Side-chain requirements for a nanobody against the Acidocella PqqA binding protein

The target was the PqqA binding protein from Acidocella, or possibly one domain of it, with the sequence: MRVTGETVPRLRRGVRRQFDKARDTAVLMAPERVVVLDEIADAIVTACDGQRNIADIVALLAARYQAPVEEIDGDVREFLEGLAESALVTL

The starting nanobody, numbered sequentially rather than by an antibody scheme, was: QVQLQESGGGLVQAGGSLRLSCTTSGLSESIYMVSWFRQAPGEEREFVGAIRYSGTVIDYADSVKGRFTISRDNAKNTFYLQMNSLKTEDTAVYYCAATVAVDKDDGKLVFYWGQGTQVTVSS

Backbone model:
Amino acid sequence: MRVTGETVPRLRRGVRRQFDKARDTAVLMAPERVVVLDEIADAIVTACDGQRNIADIVALLAARYQAPVEEIDGDVREFLEGLAESALVTL
Amino acid sequence: QVQLQESGGGLVQAGGSLRLSCTTSGLSESIYMVSWFRQAPGEEREFVGAIRYSGTVIDYADSVKGRFTISRDNAKNTFYLQMNSLKTEDTAVYYCAATVAVDKDDGKLVFYWGQGTQVTVSS
Repeated sequence: MRVTGETVPRLRRGVRRQFDKARDTAVLMAPERVVVLDEIADAIVTACDGQRNIADIVALLAARYQAPVEEIDGDVREFLEGLAESALVTL
Repeated sequence: QVQLQESGGGLVQAGGSLRLSCTTSGLSESIYMVSWFRQAPGEEREFVGAIRYSGTVIDYADSVKGRFTISRDNAKNTFYLQMNSLKTEDTAVYYCAATVAVDKDDGKLVFYWGQGTQVTVSS
């Protein structure tokens, strides 16, 4: 699978972000499971609006968190590749 | 290196409007995105919004959506933050920042800050 800065990630059909009151945290809801999202993971999922490419997401999050762009780039790619392997996101 | 200079800050009454400018210099072709931030006294620096160098807005913070607009001029050297319906809680030093592409092929990005401009909203 080739992932570039121009790749537009999308949540797969039936997968959505919501706040889980029982867990008091954001989660990614899928037909057969729930994925708990920490602050950065939630920010990545929220940024996946079907229009932003990975370069957009990385730049936005690096700015918001005032973090090194290289670190954000690695975190975003690793997380989204993990979600794609779990069939939660298309890349 | 990319250099950023903010201007247009000042004193304005609540409900009023103000437009800030961020002038970029240096390697402007390598600028991927320009962002606005603000920092109130005693507070951490807060994201306001971001725009691609091409002029497409990427995001606004919830606290400013519908009141603030980010744009750029046709010459591509100046970015604007139009602030409408200002509130006293908008009082802060406003910063612009640039995200610059270091290597276009692999998408590596770096970040540069401006020096800030003061906005004071009086009641």

All structures and changes in binding were computed predictions, and none was measured in the laboratory.

1. The first candidate made substitutions Y32T and D59H in the starting nanobody, the initial incumbent. Y32 in CDR1 had rested against target A55, D56 and A59 and hydrogen-bonded to D56, while D59 in CDR2 had formed salt bridges with target R52 and R64 and touched L60. The result was predicted to be a looser binder than the incumbent, which was retained. No reliable binding geometry emerged, and the disruption of either set of contacts could have been responsible.

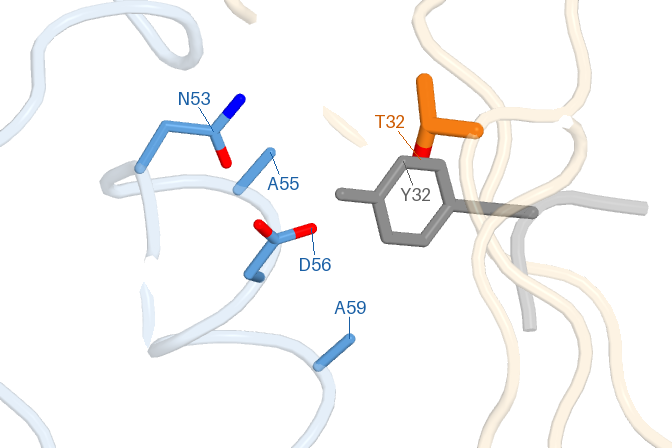
Binder Y32T beside target A55, D56 and A59, with the old side chain gray, the new one orange and target residues blue. Here and below, any dashes link polar atoms that lie close in one sampled model; the text goes by what most predictions agree on, which may be fewer bonds.

2. The next candidate combined I58V in CDR2 with F111W in CDR3. I58 had only grazed target R52, whereas F111 had packed against target A63. This variant was expected to bind less tightly than the incumbent and was set aside. Its placement was uncertain. Tryptophan may have been too bulky to lie against the target helix, although its effect could not be separated from that of valine.

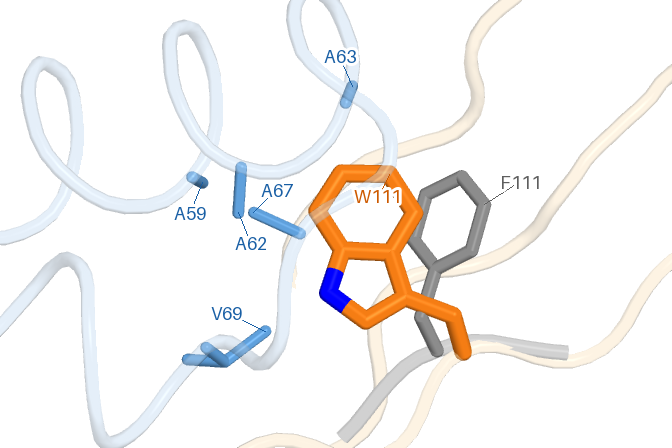
Binder F111W, laid onto the earlier design's pose, near target A62, A63 and V69.

3. Substitutions D59E, K108S and F111Y came together. D59 had paired with target R52 and R64, K108 in CDR3 had brushed target E70, and F111 had contacted target A63. Predicted binding was diminished, and the incumbent stood. The new contacts could not be established. Glutamate keeps the charge but extends its reach, and tyrosine adds a hydroxyl to a nonpolar contact, so even these conservative changes may have disturbed the fit.

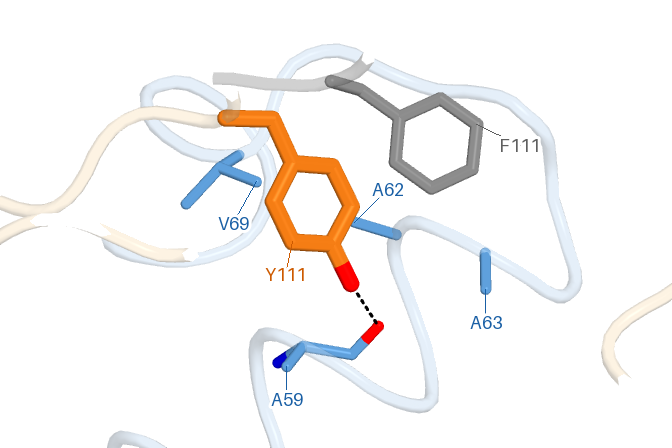
Binder F111Y beside target A59, A62, A63 and V69.

4. Y32S and I58M replaced the tyrosine lying on target A55, D56 and A59 and the isoleucine grazing target R52. The resulting nanobody was modelled as a tighter binder and became the incumbent. S32 made no consistent contact, but M58 packed against target D56 and L60 and hydrogen-bonded through its backbone to target R52. Elsewhere, binder F37 gained target Q66, binder K104 formed a backbone hydrogen bond with target G5, and the R52 residues of the two chains drew close. Binder F47 lost target L60, and binder D59 lost its bridge to target R52. Flexible methionine plausibly reached a surface that branched isoleucine could not, though neither substitution was isolated.

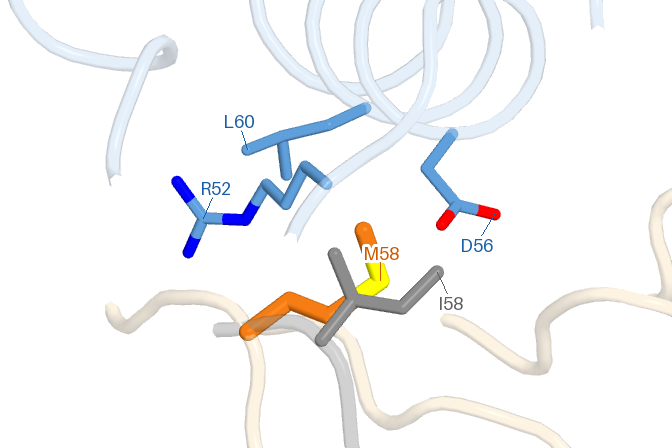
Binder I58M beside target R52, D56 and L60.

5. R52Y changed a CDR2 arginine that had formed a salt bridge with target D56 while lying near the like charge of target R52. The variant was expected to bind far less tightly than the incumbent and was discarded. It could not be placed with confidence. Losing the salt bridge probably outweighed any relief from repulsion, and the rigid ring may also have fitted poorly.

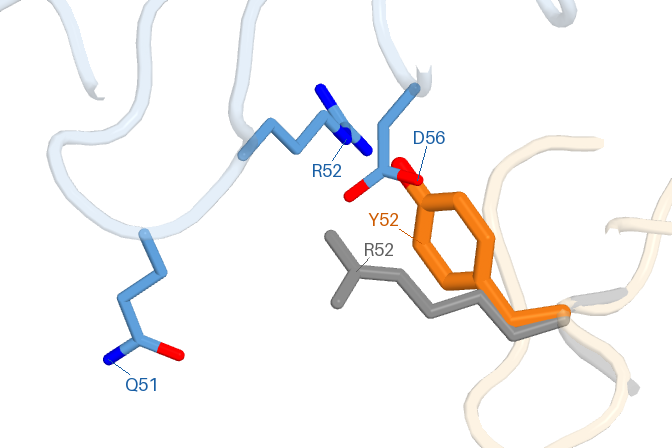
Binder R52Y, laid onto the earlier design's pose, near target Q51, R52 and D56.

6. R52L exchanged the same arginine, the partner of target D56, for an aliphatic residue. Computed binding was reduced, so arginine stayed. Leucine still packed against target D56, which may explain why it cost less than tyrosine, but a nonpolar side chain offers a carboxylate neither a countercharge nor a hydrogen bond.

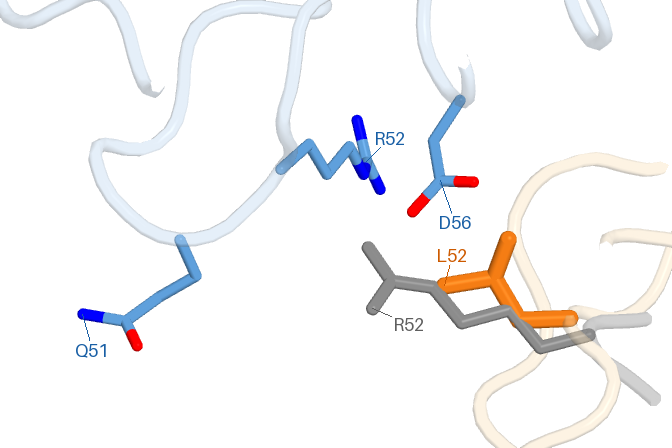
Binder R52L beside target Q51, R52 and D56.

7. R52D reversed the charge of the binder arginine that bridged to target D56 and neighbored target R52. The product was predicted to be a much looser binder than the incumbent and was rejected. No dependable pose was found. Aspartate might in principle have paired with the target arginine, but the three substitutions at this position together suggested that complementing target D56 mattered more.

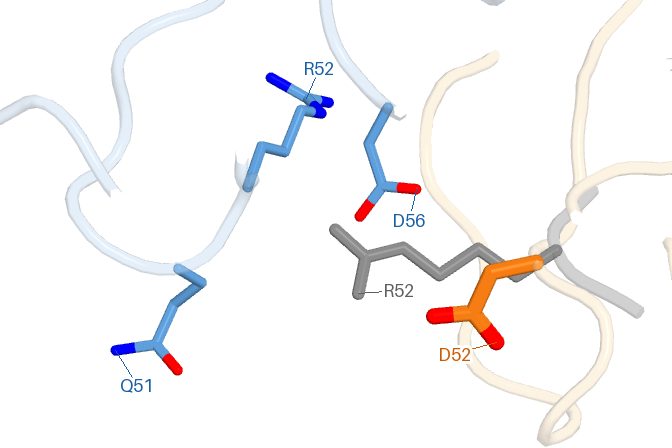
Binder R52D beside target Q51, R52 and D56.

8. D59M removed the binder carboxylate that paired with target R64, at a position also touching target L60. This variant was expected to bind much more weakly than the incumbent, and D59 was kept. Although the methionine's contacts were unresolved, this single substitution implied that hydrophobic packing could not stand in for a short acidic residue beside the target's arginines.

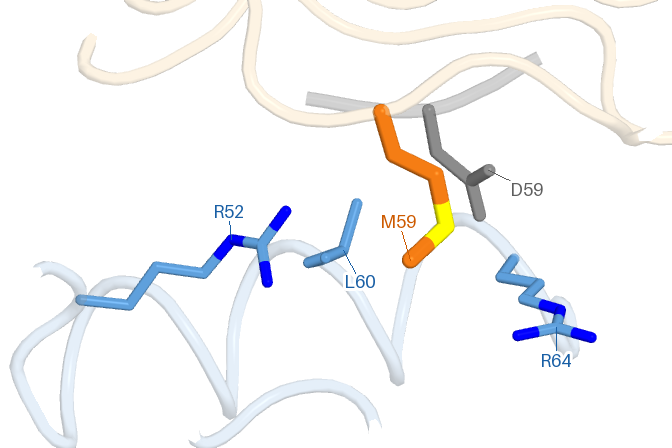
Binder D59M beside target R52, L60 and R64.

9. M58I restored the original isoleucine and was accompanied by F111L. M58 had contacted target R52, D56 and L60, and F111 by then covered target A62, A63 and V69. Predicted binding fell sharply, and neither change was adopted. The complex was poorly defined. Isoleucine may have surrendered methionine's reach, or leucine may have covered the nonpolar patch less fully than a flat ring.

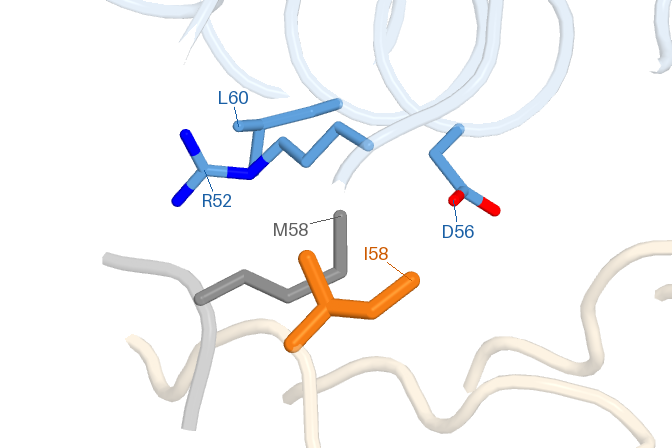
Binder M58I beside target R52, D56 and L60.

10. A50S and F111S introduced serines where A50 in CDR2 had lightly touched target L60 and F111 had lain over target A62, A63 and V69. The candidate was modelled as a far looser binder, leaving the incumbent in place. It had no well-supported pose. Exchanging a broad hydrophobic contact for a small polar group seemed the likelier cause, but a contribution from A50S could not be excluded.

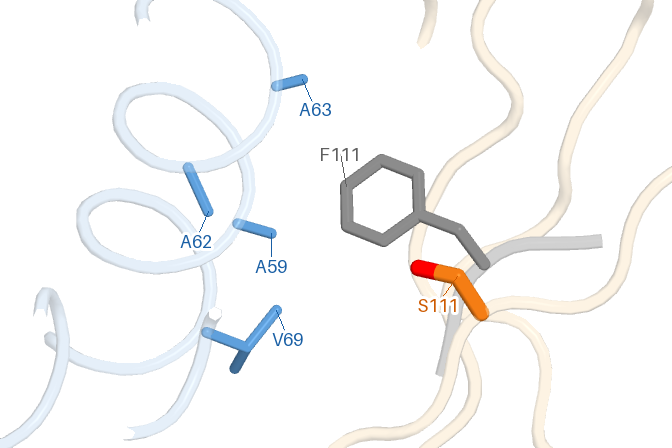
Binder F111S beside target A59, A62, A63 and V69.

11. K104R and G107R placed two arginines in CDR3. K104 had shared a backbone hydrogen bond with target G5 and packed against target A55, while G107 had skimmed target V69, D73 and R77. The variant was expected to bind less tightly than the incumbent and was dropped. R104 held no steady contact, and R107 lay near target R77. Both the lost contacts and repulsion between arginines probably contributed.

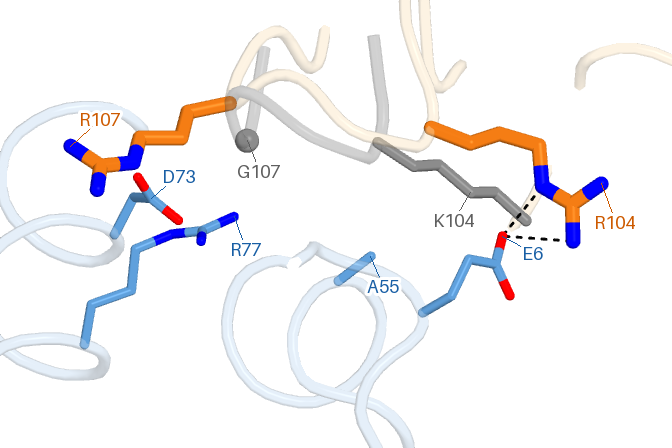
Binder G107R and K104R with target E6, A55, D73 and R77.

12. M58Y put an aromatic residue in place of the methionine that packed against target D56 and L60 and bonded through its backbone to target R52. Computed binding was greatly diminished, and methionine was retained. The tyrosine's contacts could not be assigned, but the site appeared to accommodate a slender, flexible chain more readily than a bulky ring.

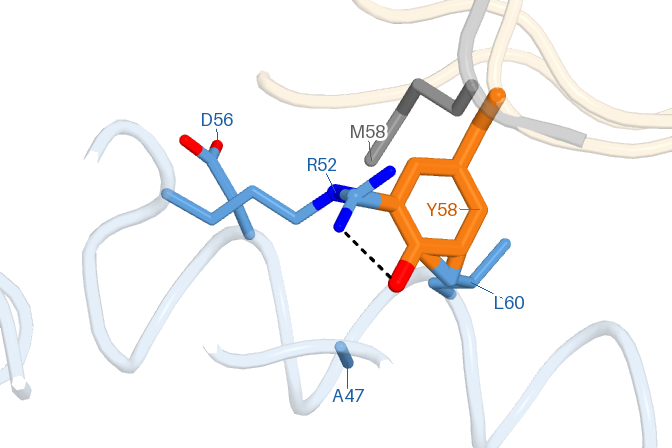
Binder M58Y beside target A47, R52, D56 and L60.

13. T99S, L109I and F111M altered CDR3 together. T99 had grazed target A59, L109 had contacted target V58, A59 and V69, and F111 had covered target A62, A63 and V69. The result was predicted to be a looser binder than the incumbent and was not kept. I109 still met target A59 and V69 but lost V58, while S99 and M111 made no persistent contacts. The two R52 residues also moved apart, yet thinner hydrophobic packing apparently outweighed any benefit from their separation.

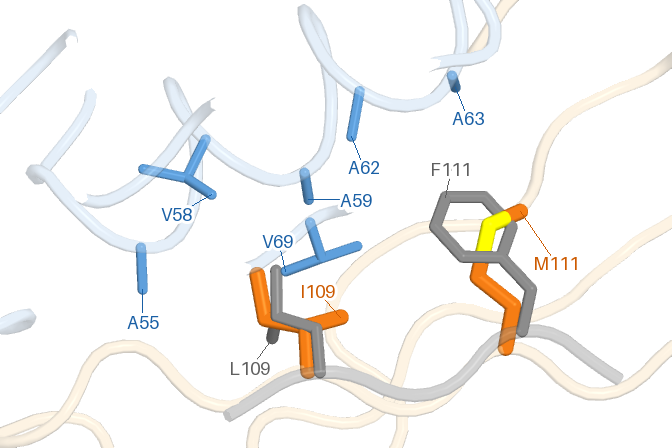
Binder L109I and F111M with target V58, A59, A62, A63 and V69.

14. V57Q changed a CDR2 valine that had made no regular contact with the target. This variant was expected to bind more tightly than the incumbent and replaced it. Q57 hydrogen-bonded to target Q51, binder D59 regained its bridge to target R52, and binder K104 packed against target G5. The two R52 residues separated, and binder M58 lost its bond to target R52 and its packing on target D56. The longer, polar side chain may have helped both directly and by allowing better charge pairing nearby.

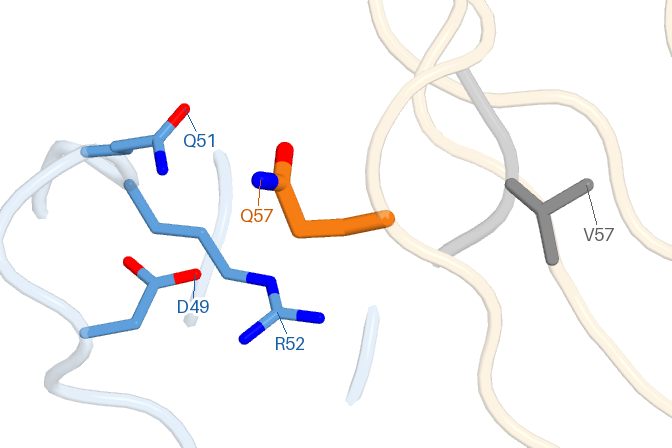
Binder V57Q beside target D49, Q51 and R52.

15. S32E was combined with L109F and F111Y. S32 had scarcely reached target D56, while L109 and F111 had together covered target V58, A59, A62, A63 and V69. Predicted binding was much reduced, and the incumbent remained. No trustworthy arrangement was obtained. Glutamate could have been repelled by target D56, and the enlarged CDR3 side chains could have crowded the nonpolar patch.

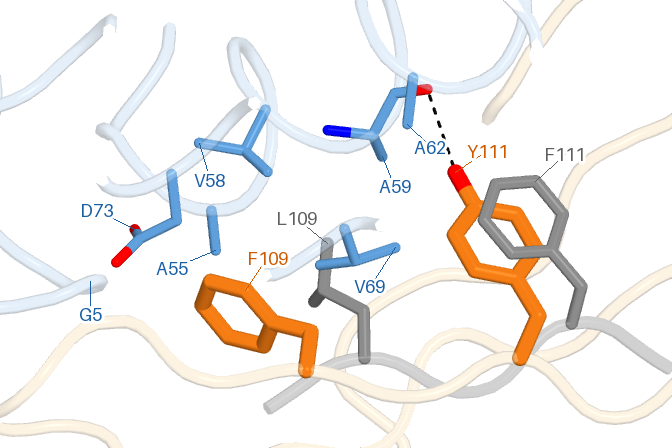
Binder F111Y and L109F with target A55, V58, A59, A62 and V69.

16. S32R, D106Y and G107E changed three residues with only glancing contacts: S32 with target D56, D106 with target D73 and R77, and G107 with those two and target V69. The resulting nanobody was modelled as a tighter binder and became the incumbent. R32 formed a salt bridge with target D56, and Y106 packed against target G5, E6 and A55. E107 bridged to target R77 and hydrogen-bonded to the backbone of target G5. Binder D105 took over the backbone bond to G5 as binder K104 withdrew from it, binder L109 gained target A55, and binder Q57 lost its hydrogen bond to target Q51. Charge complementarity was a plausible explanation, consistent with the candidates bearing E32 or R107, but no single substitution could be credited.

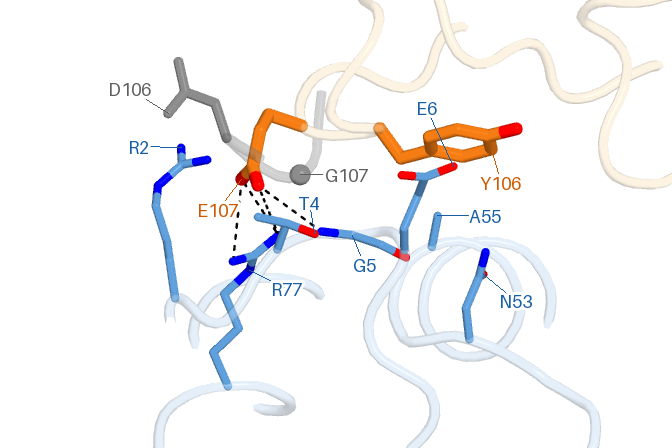
Binder D106Y and G107E, with the old binder laid onto the new pose, near target G5, E6, A55 and R77.

17. R32Y, Y106S and L109D replaced, respectively, a salt-bridge partner of target D56, the ring on target G5, E6 and A55, and the leucine on target A55, V58, A59 and V69. The variant was expected to bind far less tightly than the incumbent and was discarded. Its orientation was indeterminate. Placing a carboxylate against nonpolar residues was probably costly, although the other two changes could also have contributed.

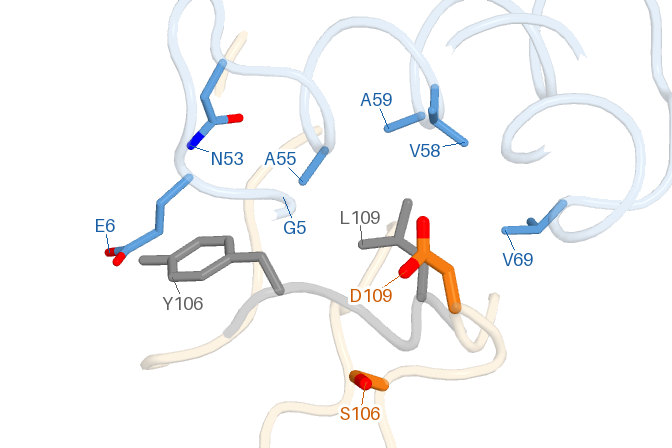
Binder L109D and Y106S, laid onto the earlier design's pose, near target G5, E6, A55, V58, A59 and V69.

18. D59I, D105N and Y106L were introduced together. D59 had bridged to target R52 and touched target L60, D105 had bridged to target R2 and bonded to the backbone of target G5, and Y106 had rested on target G5, E6 and A55. Computed binding dropped steeply, and the incumbent was kept. The new contacts were uncertain. The loss agreed with that for D59M, though neutralizing D105 and removing the ring may have added to it.

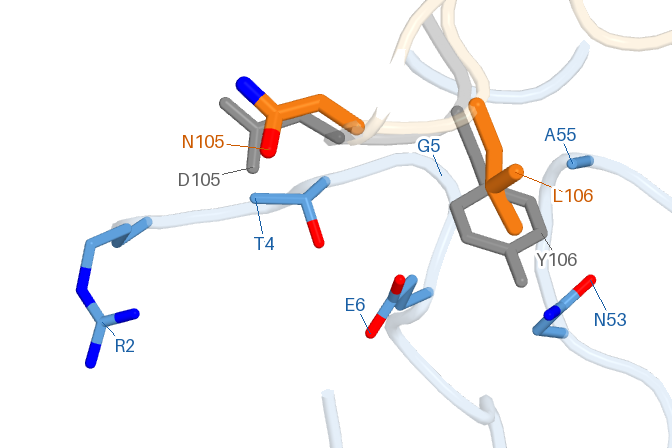
Binder Y106L and D105N with target R2, G5, E6 and A55.

The best design overall was candidate 16, which carried Y32R, V57Q, I58M, D106Y and G107E relative to the starting nanobody. It was predicted to bind far more tightly than the start, through a confidently modelled interface.

Its sequence was: QVQLQESGGGLVQAGGSLRLSCTTSGLSESIRMVSWFRQAPGEEREFVGAIRYSGTQMDYADSVKGRFTISRDNAKNTFYLQMNSLKTEDTAVYYCAATVAVDKDYEKLVFYWGQGTQVTVSS

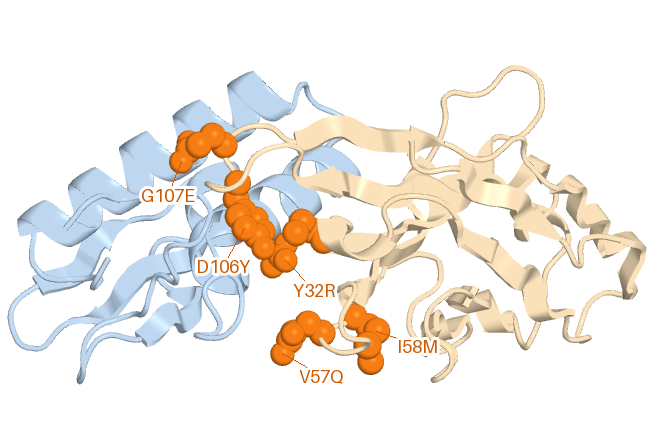
The whole final complex, with the target pale blue, the binder pale orange and side chains that differ from the start as orange spheres.

The predictions favored a binder that covered the nonpolar face of the target helix from A55 to A63, together with nearby V69. Binder L109 and F111 supplied much of this packing, supported by M33 and T99. Framework residues F37, R45, F47 and Y60 extended the interface across target A63, R64 and Q66, while binder Y106 reached target G5, E6 and A55.

Around this patch, the predictions favored complementary charges: binder R32 and R52 against target D56, binder D59 against target R52 or R64, binder D105 against target R2, and binder E107 against target R77. Single substitutions gave the clearest support for arginine at binder position 52, glutamine at 57, flexible methionine at 58 and aspartate at 59. The preferences at 32, 105, 106, 107, 109 and 111 rested on combined changes and were less certain.

The predictions argued against removing the charge of binder R52 or D59 and against a tyrosine ring at position 58. More tentatively, they disfavored an acid at 32, a base at 107, and any replacement of L109 or F111, since even conservative substitutions at those two positions appeared only in candidates with weaker predicted binding.